# Nanobody edits against an alpha-amylase SusG-like C-terminal domain

The nanobody covered a face of strands, bordered by a short helix and several loops, on the alpha-amylase SusG-like C-terminal domain-containing protein from Alkalibacterium sp. 20. All structures and binding outcomes here were computed, not measured.

Target sequence, possibly one domain of the protein: MRKEHDILVKGSFKLTLPDDPQIFAYERELDNEKWTVIANLSDTEQARSIHNTAVQALISNYDKKEYDLADLKLKPYEAFVFRNE

Starting nanobody: EVQLVESGGGLVQAGGSLRLSCAASGSTYNINFMGWYRQAPGKQRVVVASIDTEGNTNYSNSVKGRFTISRDNAKNTVYLQMNSLKPEDTAVYYCWLLDLNANLYWGQGTQVTVSS

Predicted structure:
Amino acid sequence: MRKEHDILVKGSFKLTLPDDPQIFAYERELDNEKWTVIANLSDTEQARSIHNTAVQALISNYDKKEYDLADLKLKPYEAFVFRNE
Amino acid sequence: EVQLVESGGGLVQAGGSLRLSCAASGSTYNINFMGWYRQAPGKQRVVVASIDTEGNTNYSNSVKGRFTISRDNAKNTVYLQMNSLKPEDTAVYYCWLLDLNANLYWGQGTQVTVSS
């Protein structure tokens, strides 16, 4: 069900880290709901401080449940999706 | 479950052009973004360009105005037109694909060498 959620494809689009050389991040907004995707496109662990909060993953290719955006560490090719509050 | 095959790399003199292609096959019904990253010898991989199914594009600052990403949705293929090539563009170029389930796929890479 969540694999085919329209917000990830049809929602309005905004790239949130456009100058980051390794991290690909964007948000989609549809019907007052906003989701964010963050992906480490590199083959090395990457660390970033993005926001002063932790979030619950809706989807993670490493099957993690929670990510700390204040001390975000992503393994190679790690990507996840969360719902913005 | 997705395979990516790059082509079009080679040796070219500075100021020249190349066009890279990347074809996606397999379970391609969930494609979200496709793009390119490159890795020069001894350097970290860096994102070059991305494109989604709606045609939204993004480029790194080092290639803006010189490189153009495009896609053929019917063939699940992306292209990177590289113009005004510089020696610092020398790298292995990898195609990448991010699907709607946050899975990342990448190809085996194609070498681009720009001589001065």

Numbering runs sequentially along each chain, not by an antibody scheme. Each variant was made from, and compared with, the working design, meaning the best nanobody so far.

## 1. Position 102 in CDR3

The modeled complex suggested that alanine 102 to leucine tightened binding. Alanine had touched target Ala79 and hydrogen bonded through its backbone to target Asn61. Leucine kept both contacts and reached target Ile59, Phe80 and Val81, probably filling a hydrophobic patch more completely. Elsewhere, binder Asn32 and Asn61 gained hydrogen bonds to target Arg28 and Asp19 respectively, while binder Leu98 left target Phe24. This became the working design.

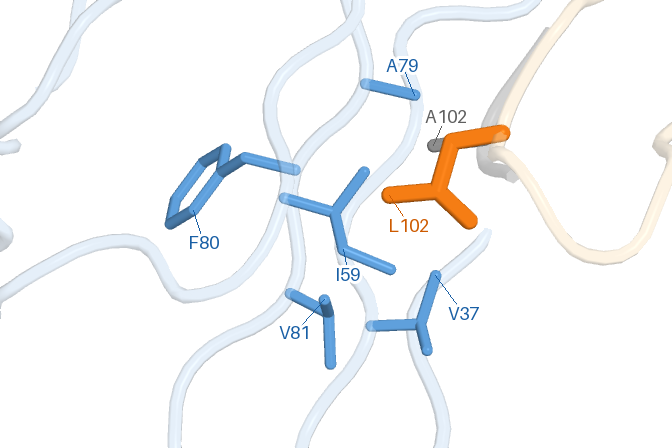
Alanine 102 to leucine beside target Ile59, Ala79, Phe80 and Val81, with the old side chain gray, the new one orange and target residues blue. In every panel, a dashed line is a polar contact in that particular model; the text goes by what most predictions agree on, which may be fewer bonds.

## 2. Position 32 in CDR1

For asparagine 32 to isoleucine, the model returned essentially unaltered binding. Hydrogen bonds to target Arg28 and the Leu8 backbone gave way to nonpolar contact with target Leu8 and Val9, apparently an even trade. Asparagine stayed.

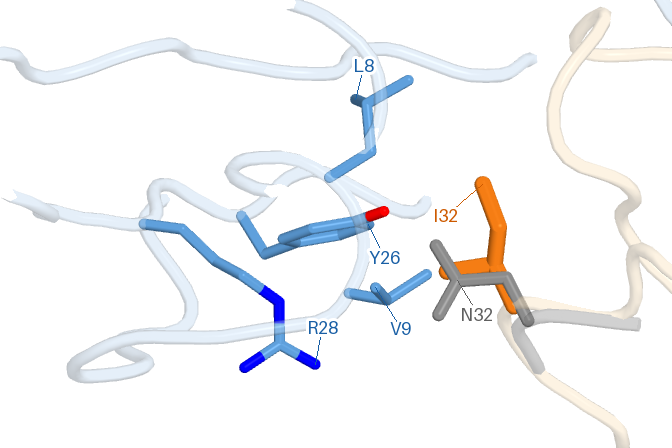
Asparagine 32 to isoleucine, with target Leu8, Val9, Tyr26 and Arg28.

## 3. Position 32 in CDR1

With asparagine 32 to phenylalanine, predicted binding weakened sharply. The ring lay against target Leu8 and Tyr26 and gave up the same hydrogen bonds. Since isoleucine had tolerated that loss, the ring's bulk or shape was the likelier problem.

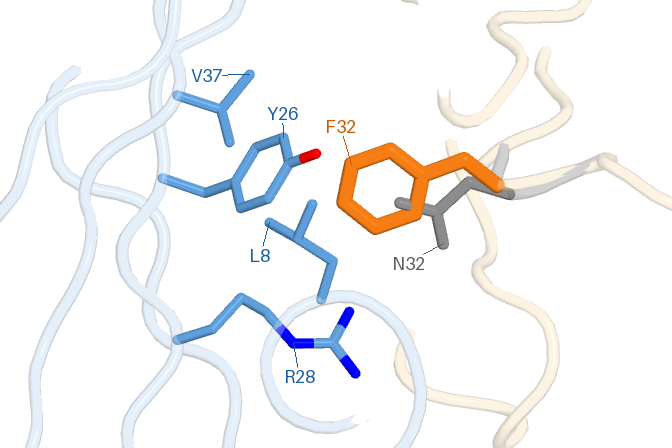
Asparagine 32 to phenylalanine, with target Leu8, Tyr26 and Arg28.

## 4. Positions 54 and 58 in CDR2

Together, glutamate 54 to valine and asparagine 58 to arginine made for a worse predicted binder. Glutamate had grazed target Val9, and valine found no steady contact. Arginine kept target Leu15, exchanged Phe13 for Pro18 and Phe24, and hydrogen bonded to the target backbone at Leu17, Pro18 and Asp20. These gains did not explain the decline, and neither edit could be blamed alone.

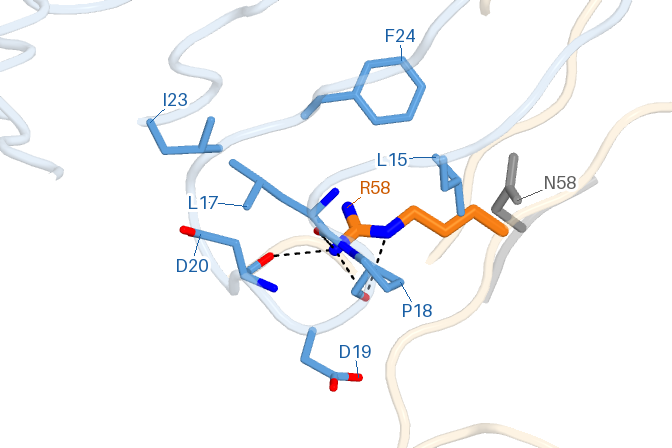
Asparagine 58 to arginine, with target Leu15, Leu17, Pro18, Asp20 and Phe24.

## 5. Position 100 in CDR3

The computed affinity of the leucine 100 to methionine variant came out behind the working design. Leucine had rested on His5, Leu8 and Val9 of the target helix. Methionine lost Leu8, suggesting that a branched tip fitted better. Binder Val47 also lost contact with target Gln22.

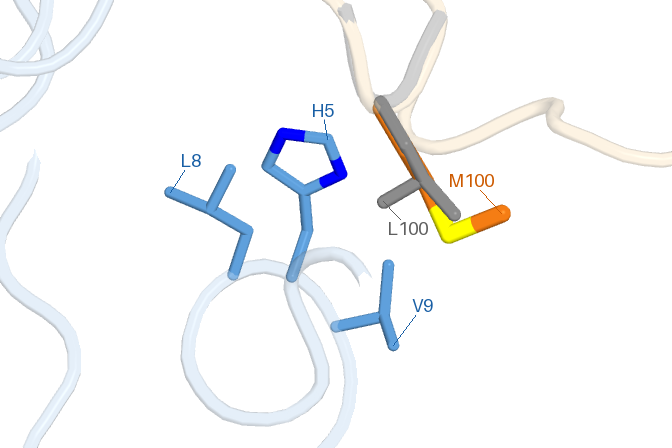
Leucine 100 to methionine, with target His5, Leu8 and Val9.

## 6. Position 102 in CDR3

Introduced into the binder, leucine 102 to tyrosine severely compromised predicted affinity. The complex could not be modeled with confidence, so no new contacts could be read. A large, rigid ring with a hydroxyl may not have fitted the nonpolar space leucine occupied.

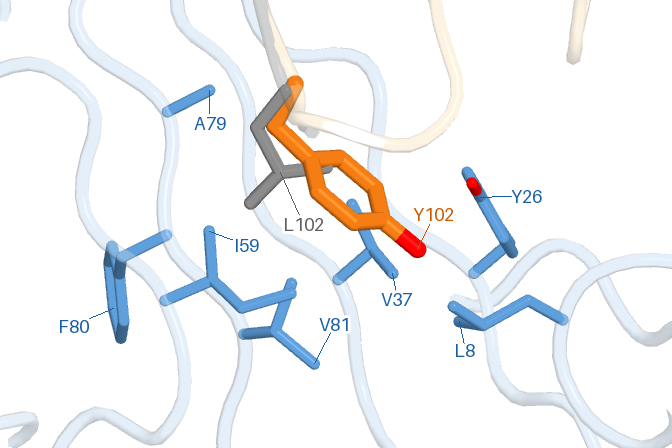
Leucine 102 to tyrosine, with target Val37, Ile59, Ala79, Phe80 and Val81.

## 7. Position 100 in CDR3

Modeling suggested that leucine 100 to serine loosened binding. Serine only brushed target Leu8, Val9 and Ile59, and was probably too small and polar to replace leucine's packing against the helix. Leucine stayed.

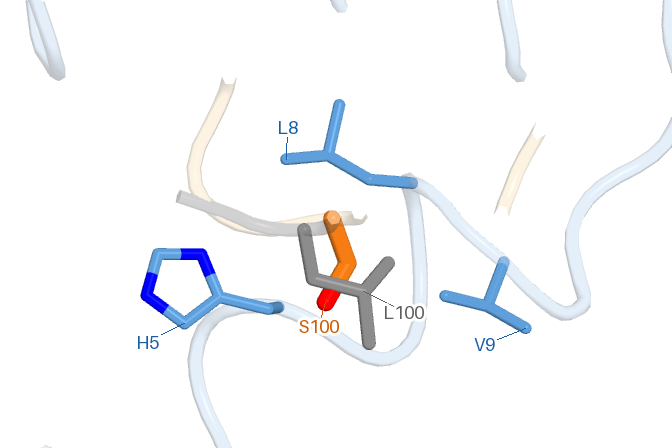
Leucine 100 to serine, with target His5, Leu8 and Val9.

## 8. Position 102 in CDR3

For leucine 102 to methionine, the prediction was improved binding. Methionine retained all of leucine's contacts, including the backbone hydrogen bond, and added target Val37. Its longer, flexible chain seemed to reach further into the patch. Although binder Asn32 lost its bond to target Arg28, this became the working design.

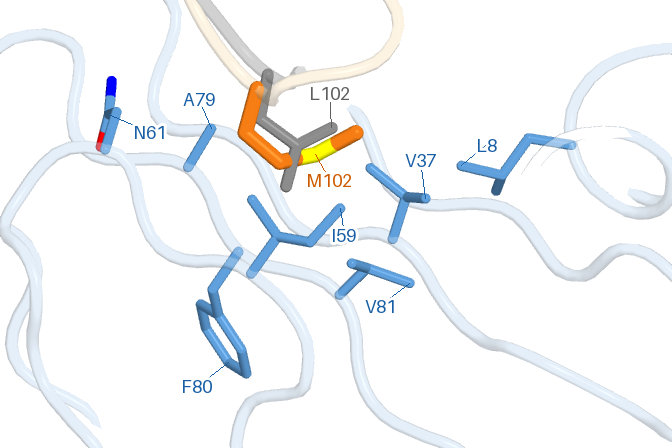
Leucine 102 to methionine, with target Val37, Ile59, Asn61, Ala79, Phe80 and Val81.

## 9. Position 102 in CDR3

With methionine 102 to isoleucine, expected binding fell steeply. Isoleucine touched the same hydrophobic residues but lost the backbone hydrogen bond to target Asn61, which alanine, leucine and methionine had all made. Branching next to the backbone may have displaced the loop. Binder Asn32 regained target Arg28, while binder Asn58 lost target Phe13.

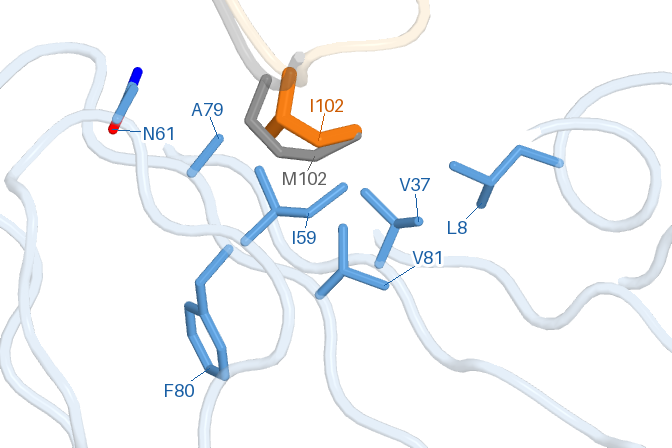
Methionine 102 to isoleucine, with target Val37, Ile59, Asn61, Ala79, Phe80 and Val81.

## 10. Position 98 in CDR3

Against the target, leucine 98 to tyrosine made for a much worse binder in the model. Leucine had only skimmed target Tyr26, Val37 and Ala79. Tyrosine pressed against target Ala39, Leu41 and Ala79 and hydrogen bonded to the Tyr77 backbone. However, binder Met102 lost target Val37 and Phe80, and binder Gln44 lost its bond to target Gln46. The ring appeared to gain contacts at other residues' expense.

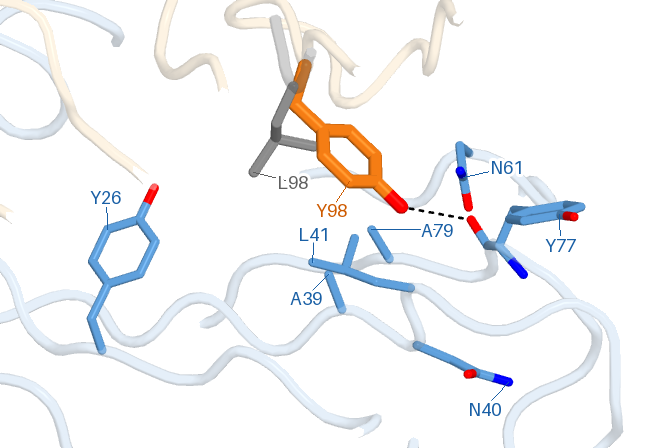
Leucine 98 to tyrosine, with target Ala39, Leu41, Tyr77 and Ala79.

## 11. Position 32 in CDR1

The predicted affinity of the asparagine 32 to glutamate variant came out ahead. Asparagine had been hydrogen bonding to target Tyr26 and the Leu8 backbone. Glutamate kept the Tyr26 bond, lay against both residues and formed a salt bridge with target Arg28. Combining packing with a complementary charge plausibly set it apart from isoleucine and phenylalanine. The edit was carried forward.

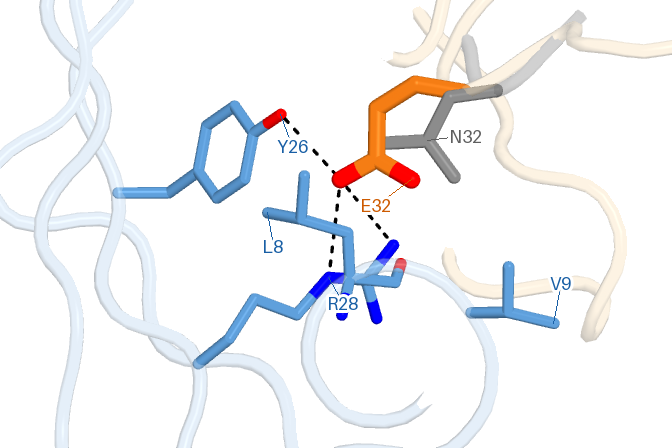
Asparagine 32 to glutamate, with target Leu8, Tyr26 and Arg28.

## 12. Positions 30 in CDR1 and 54 in CDR2

Introduced together, asparagine 30 to aspartate and glutamate 54 to glutamine improved computed affinity. Position 30 had no steady target contact before or after. Where glutamate had scarcely touched target Val9, glutamine hydrogen bonded to the backbone of target Val9 and Gly11. Its amide can donate hydrogen bonds, which a carboxylate cannot, but neither edit was tested alone. Both entered the working design.

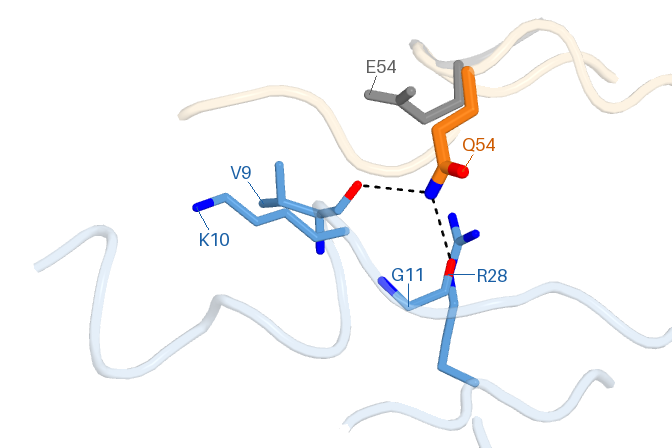
Glutamate 54 to glutamine, with target Val9, Lys10 and Gly11.

## 13. Position 33 in CDR1

The modeled complex suggested that phenylalanine 33 to glutamine left binding about the same. Phenylalanine had touched target Phe13, Phe24 and Tyr26, and glutamine kept the latter two. An aromatic ring seemed dispensable here, though phenylalanine stayed.

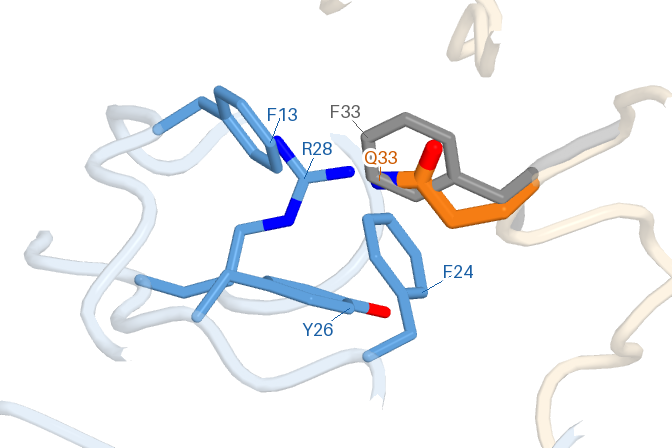
Phenylalanine 33 to glutamine, with target Phe13, Phe24 and Tyr26.

## 14. Positions 54 in CDR2 and 102 in CDR3

For glutamine 54 to glutamate with methionine 102 to glycine, the model gave badly impaired binding. No reliable arrangement of the complex emerged. The pair removed both the amide that bonded to the target backbone and the side chain that filled the hydrophobic patch, so either loss could have contributed.

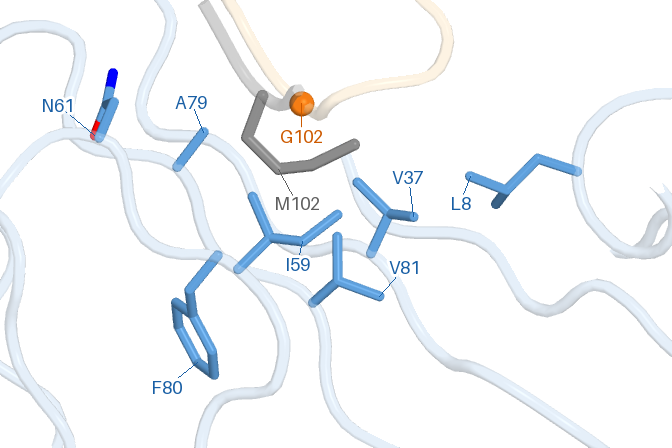
Methionine 102 to glycine, with target Val37, Ile59, Ala79, Phe80 and Val81.

## 15. Position 52 in CDR2

With aspartate 52 to phenylalanine, predicted binding weakened greatly. A salt bridge to target Arg28 was replaced by packing against Arg28 and Phe13. Binder Leu98 gained target Tyr26, but binder Glu32, Gln54 and Asn58 lost target Leu8, Gly11 and Phe13 respectively. Both the missing charge and the added bulk probably mattered.

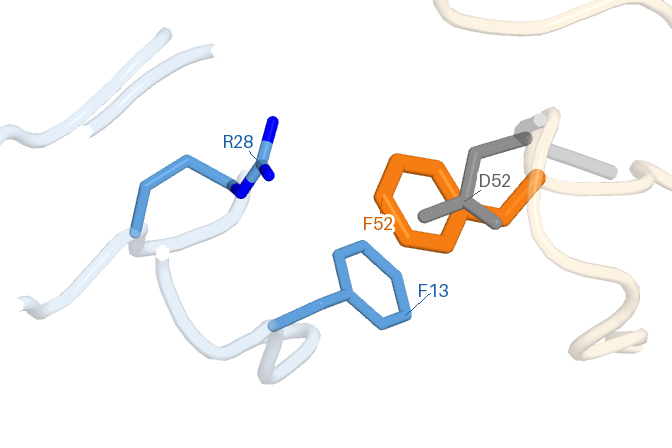
Aspartate 52 to phenylalanine, with target Phe13 and Arg28.

## 16. Position 33 in CDR1

Phenylalanine 33 to lysine made for a far worse predicted binder. Lysine touched the same aromatic residues but brought a positive charge close to target Arg28. Because neutral glutamine had been tolerated, repulsion was the likely cause. Binder Gln54, Asn56 and Asn58 also lost target Gly11, Phe13 and Leu15 respectively.

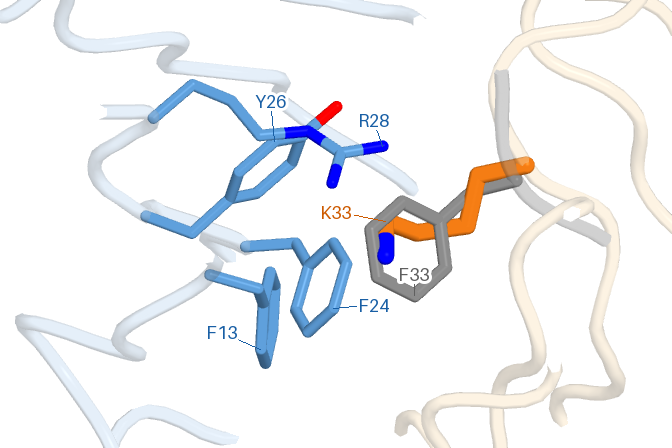
Phenylalanine 33 to lysine, with target Phe13, Phe24, Tyr26 and Arg28.

## 17. Positions 58 in CDR2 and 98 in CDR3

The modeled affinity of the variant combining asparagine 58 to tryptophan and leucine 98 to tyrosine came out far behind. Tryptophan kept target Leu15 and traded Phe13 for Phe24. Tyrosine, replacing a loosely engaged leucine, touched target Leu41 and hydrogen bonded to Tyr26. Binder Arg45, Ser50 and Met102 lost target Gln22, Phe24 and Val37 respectively. Tyrosine 98 alone had already caused a large drop, leaving tryptophan's effect unknown.

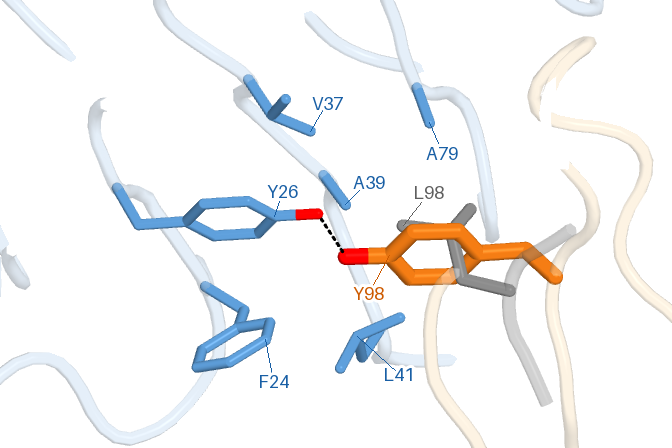
Leucine 98 to tyrosine, with target Phe24, Tyr26, Val37 and Leu41.

## 18. Position 103 in CDR3

Introduced into the binder, asparagine 103 to glutamine roughly conserved predicted affinity. The longer side chain turned a glancing touch on target Asn61 into a steady one, apparently too little to matter. Asparagine stayed.

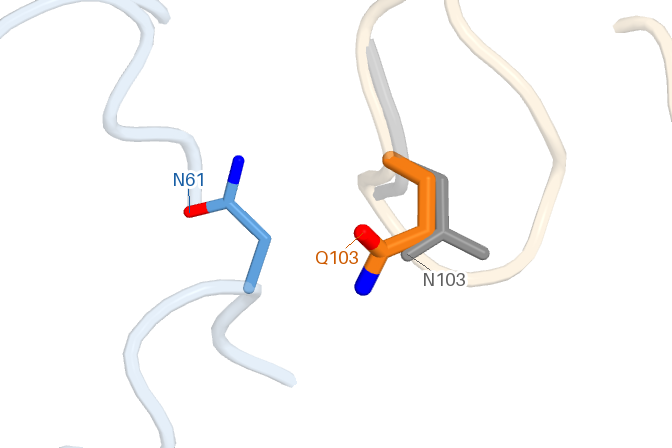
Asparagine 103 to glutamine, with target Asn61.

## 19. Positions 33 in CDR1 and 100 in CDR3

Modeling suggested that phenylalanine 33 to valine with leucine 100 to arginine loosened binding. Valine kept all of phenylalanine's target partners, while arginine held target Leu8 and Val9 but lost His5. Binder Asp52 gained target Phe13, and binder Gln54 lost target Gly11. The decline matched earlier replacements of Leu100, though valine's share could not be separated.

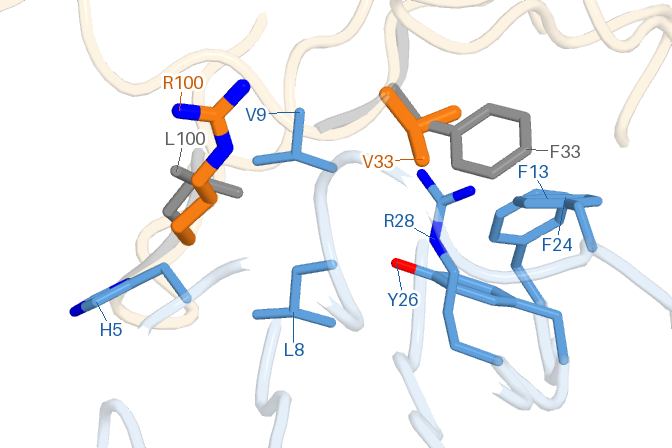
Phenylalanine 33 to valine and leucine 100 to arginine, with target His5, Leu8, Val9, Phe13, Phe24 and Tyr26.

## The final design and what the target wants

The best design was variant 12, carrying Asp30, Glu32, Gln54 and Met102. Its interface was modeled confidently, and its predicted binding was far better than the starting nanobody's.

Final sequence: EVQLVESGGGLVQAGGSLRLSCAASGSTYDIEFMGWYRQAPGKQRVVVASIDTQGNTNYSNSVKGRFTISRDNAKNTVYLQMNSLKPEDTAVYYCWLLDLNMNLYWGQGTQVTVSS

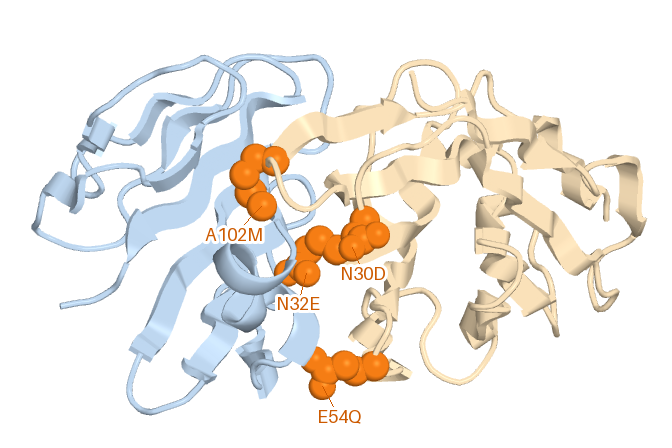
The final complex, with the target pale blue, the binder pale orange and side chains that differ from the start as orange spheres.

The predictions favored a flexible hydrophobic side chain at binder position 102, with methionine best covering target Val37, Ile59 and Ala79 through Val81 while keeping the backbone bond to Asn61. Leucine was preferred at binder position 100, against the target helix. Around target Arg28, they favored acidic residues at binder positions 32 and 52 and a neutral one at 33. Binder Gln54 bonded to the target backbone, though its benefit was seen only alongside Asp30.

Binder Arg45, Val46, Val47, Trp96, Leu104 and Trp106 carried much of the remaining interface, around target Pro21, Phe24, Leu41, Asp43 and Tyr77, but were never edited.

The predictions argued against positive charge near target Arg28, isoleucine at binder position 102, and the aromatic rings tried at 32, 52, 98 and 102. Extra contacts were poor value when they disturbed existing ones.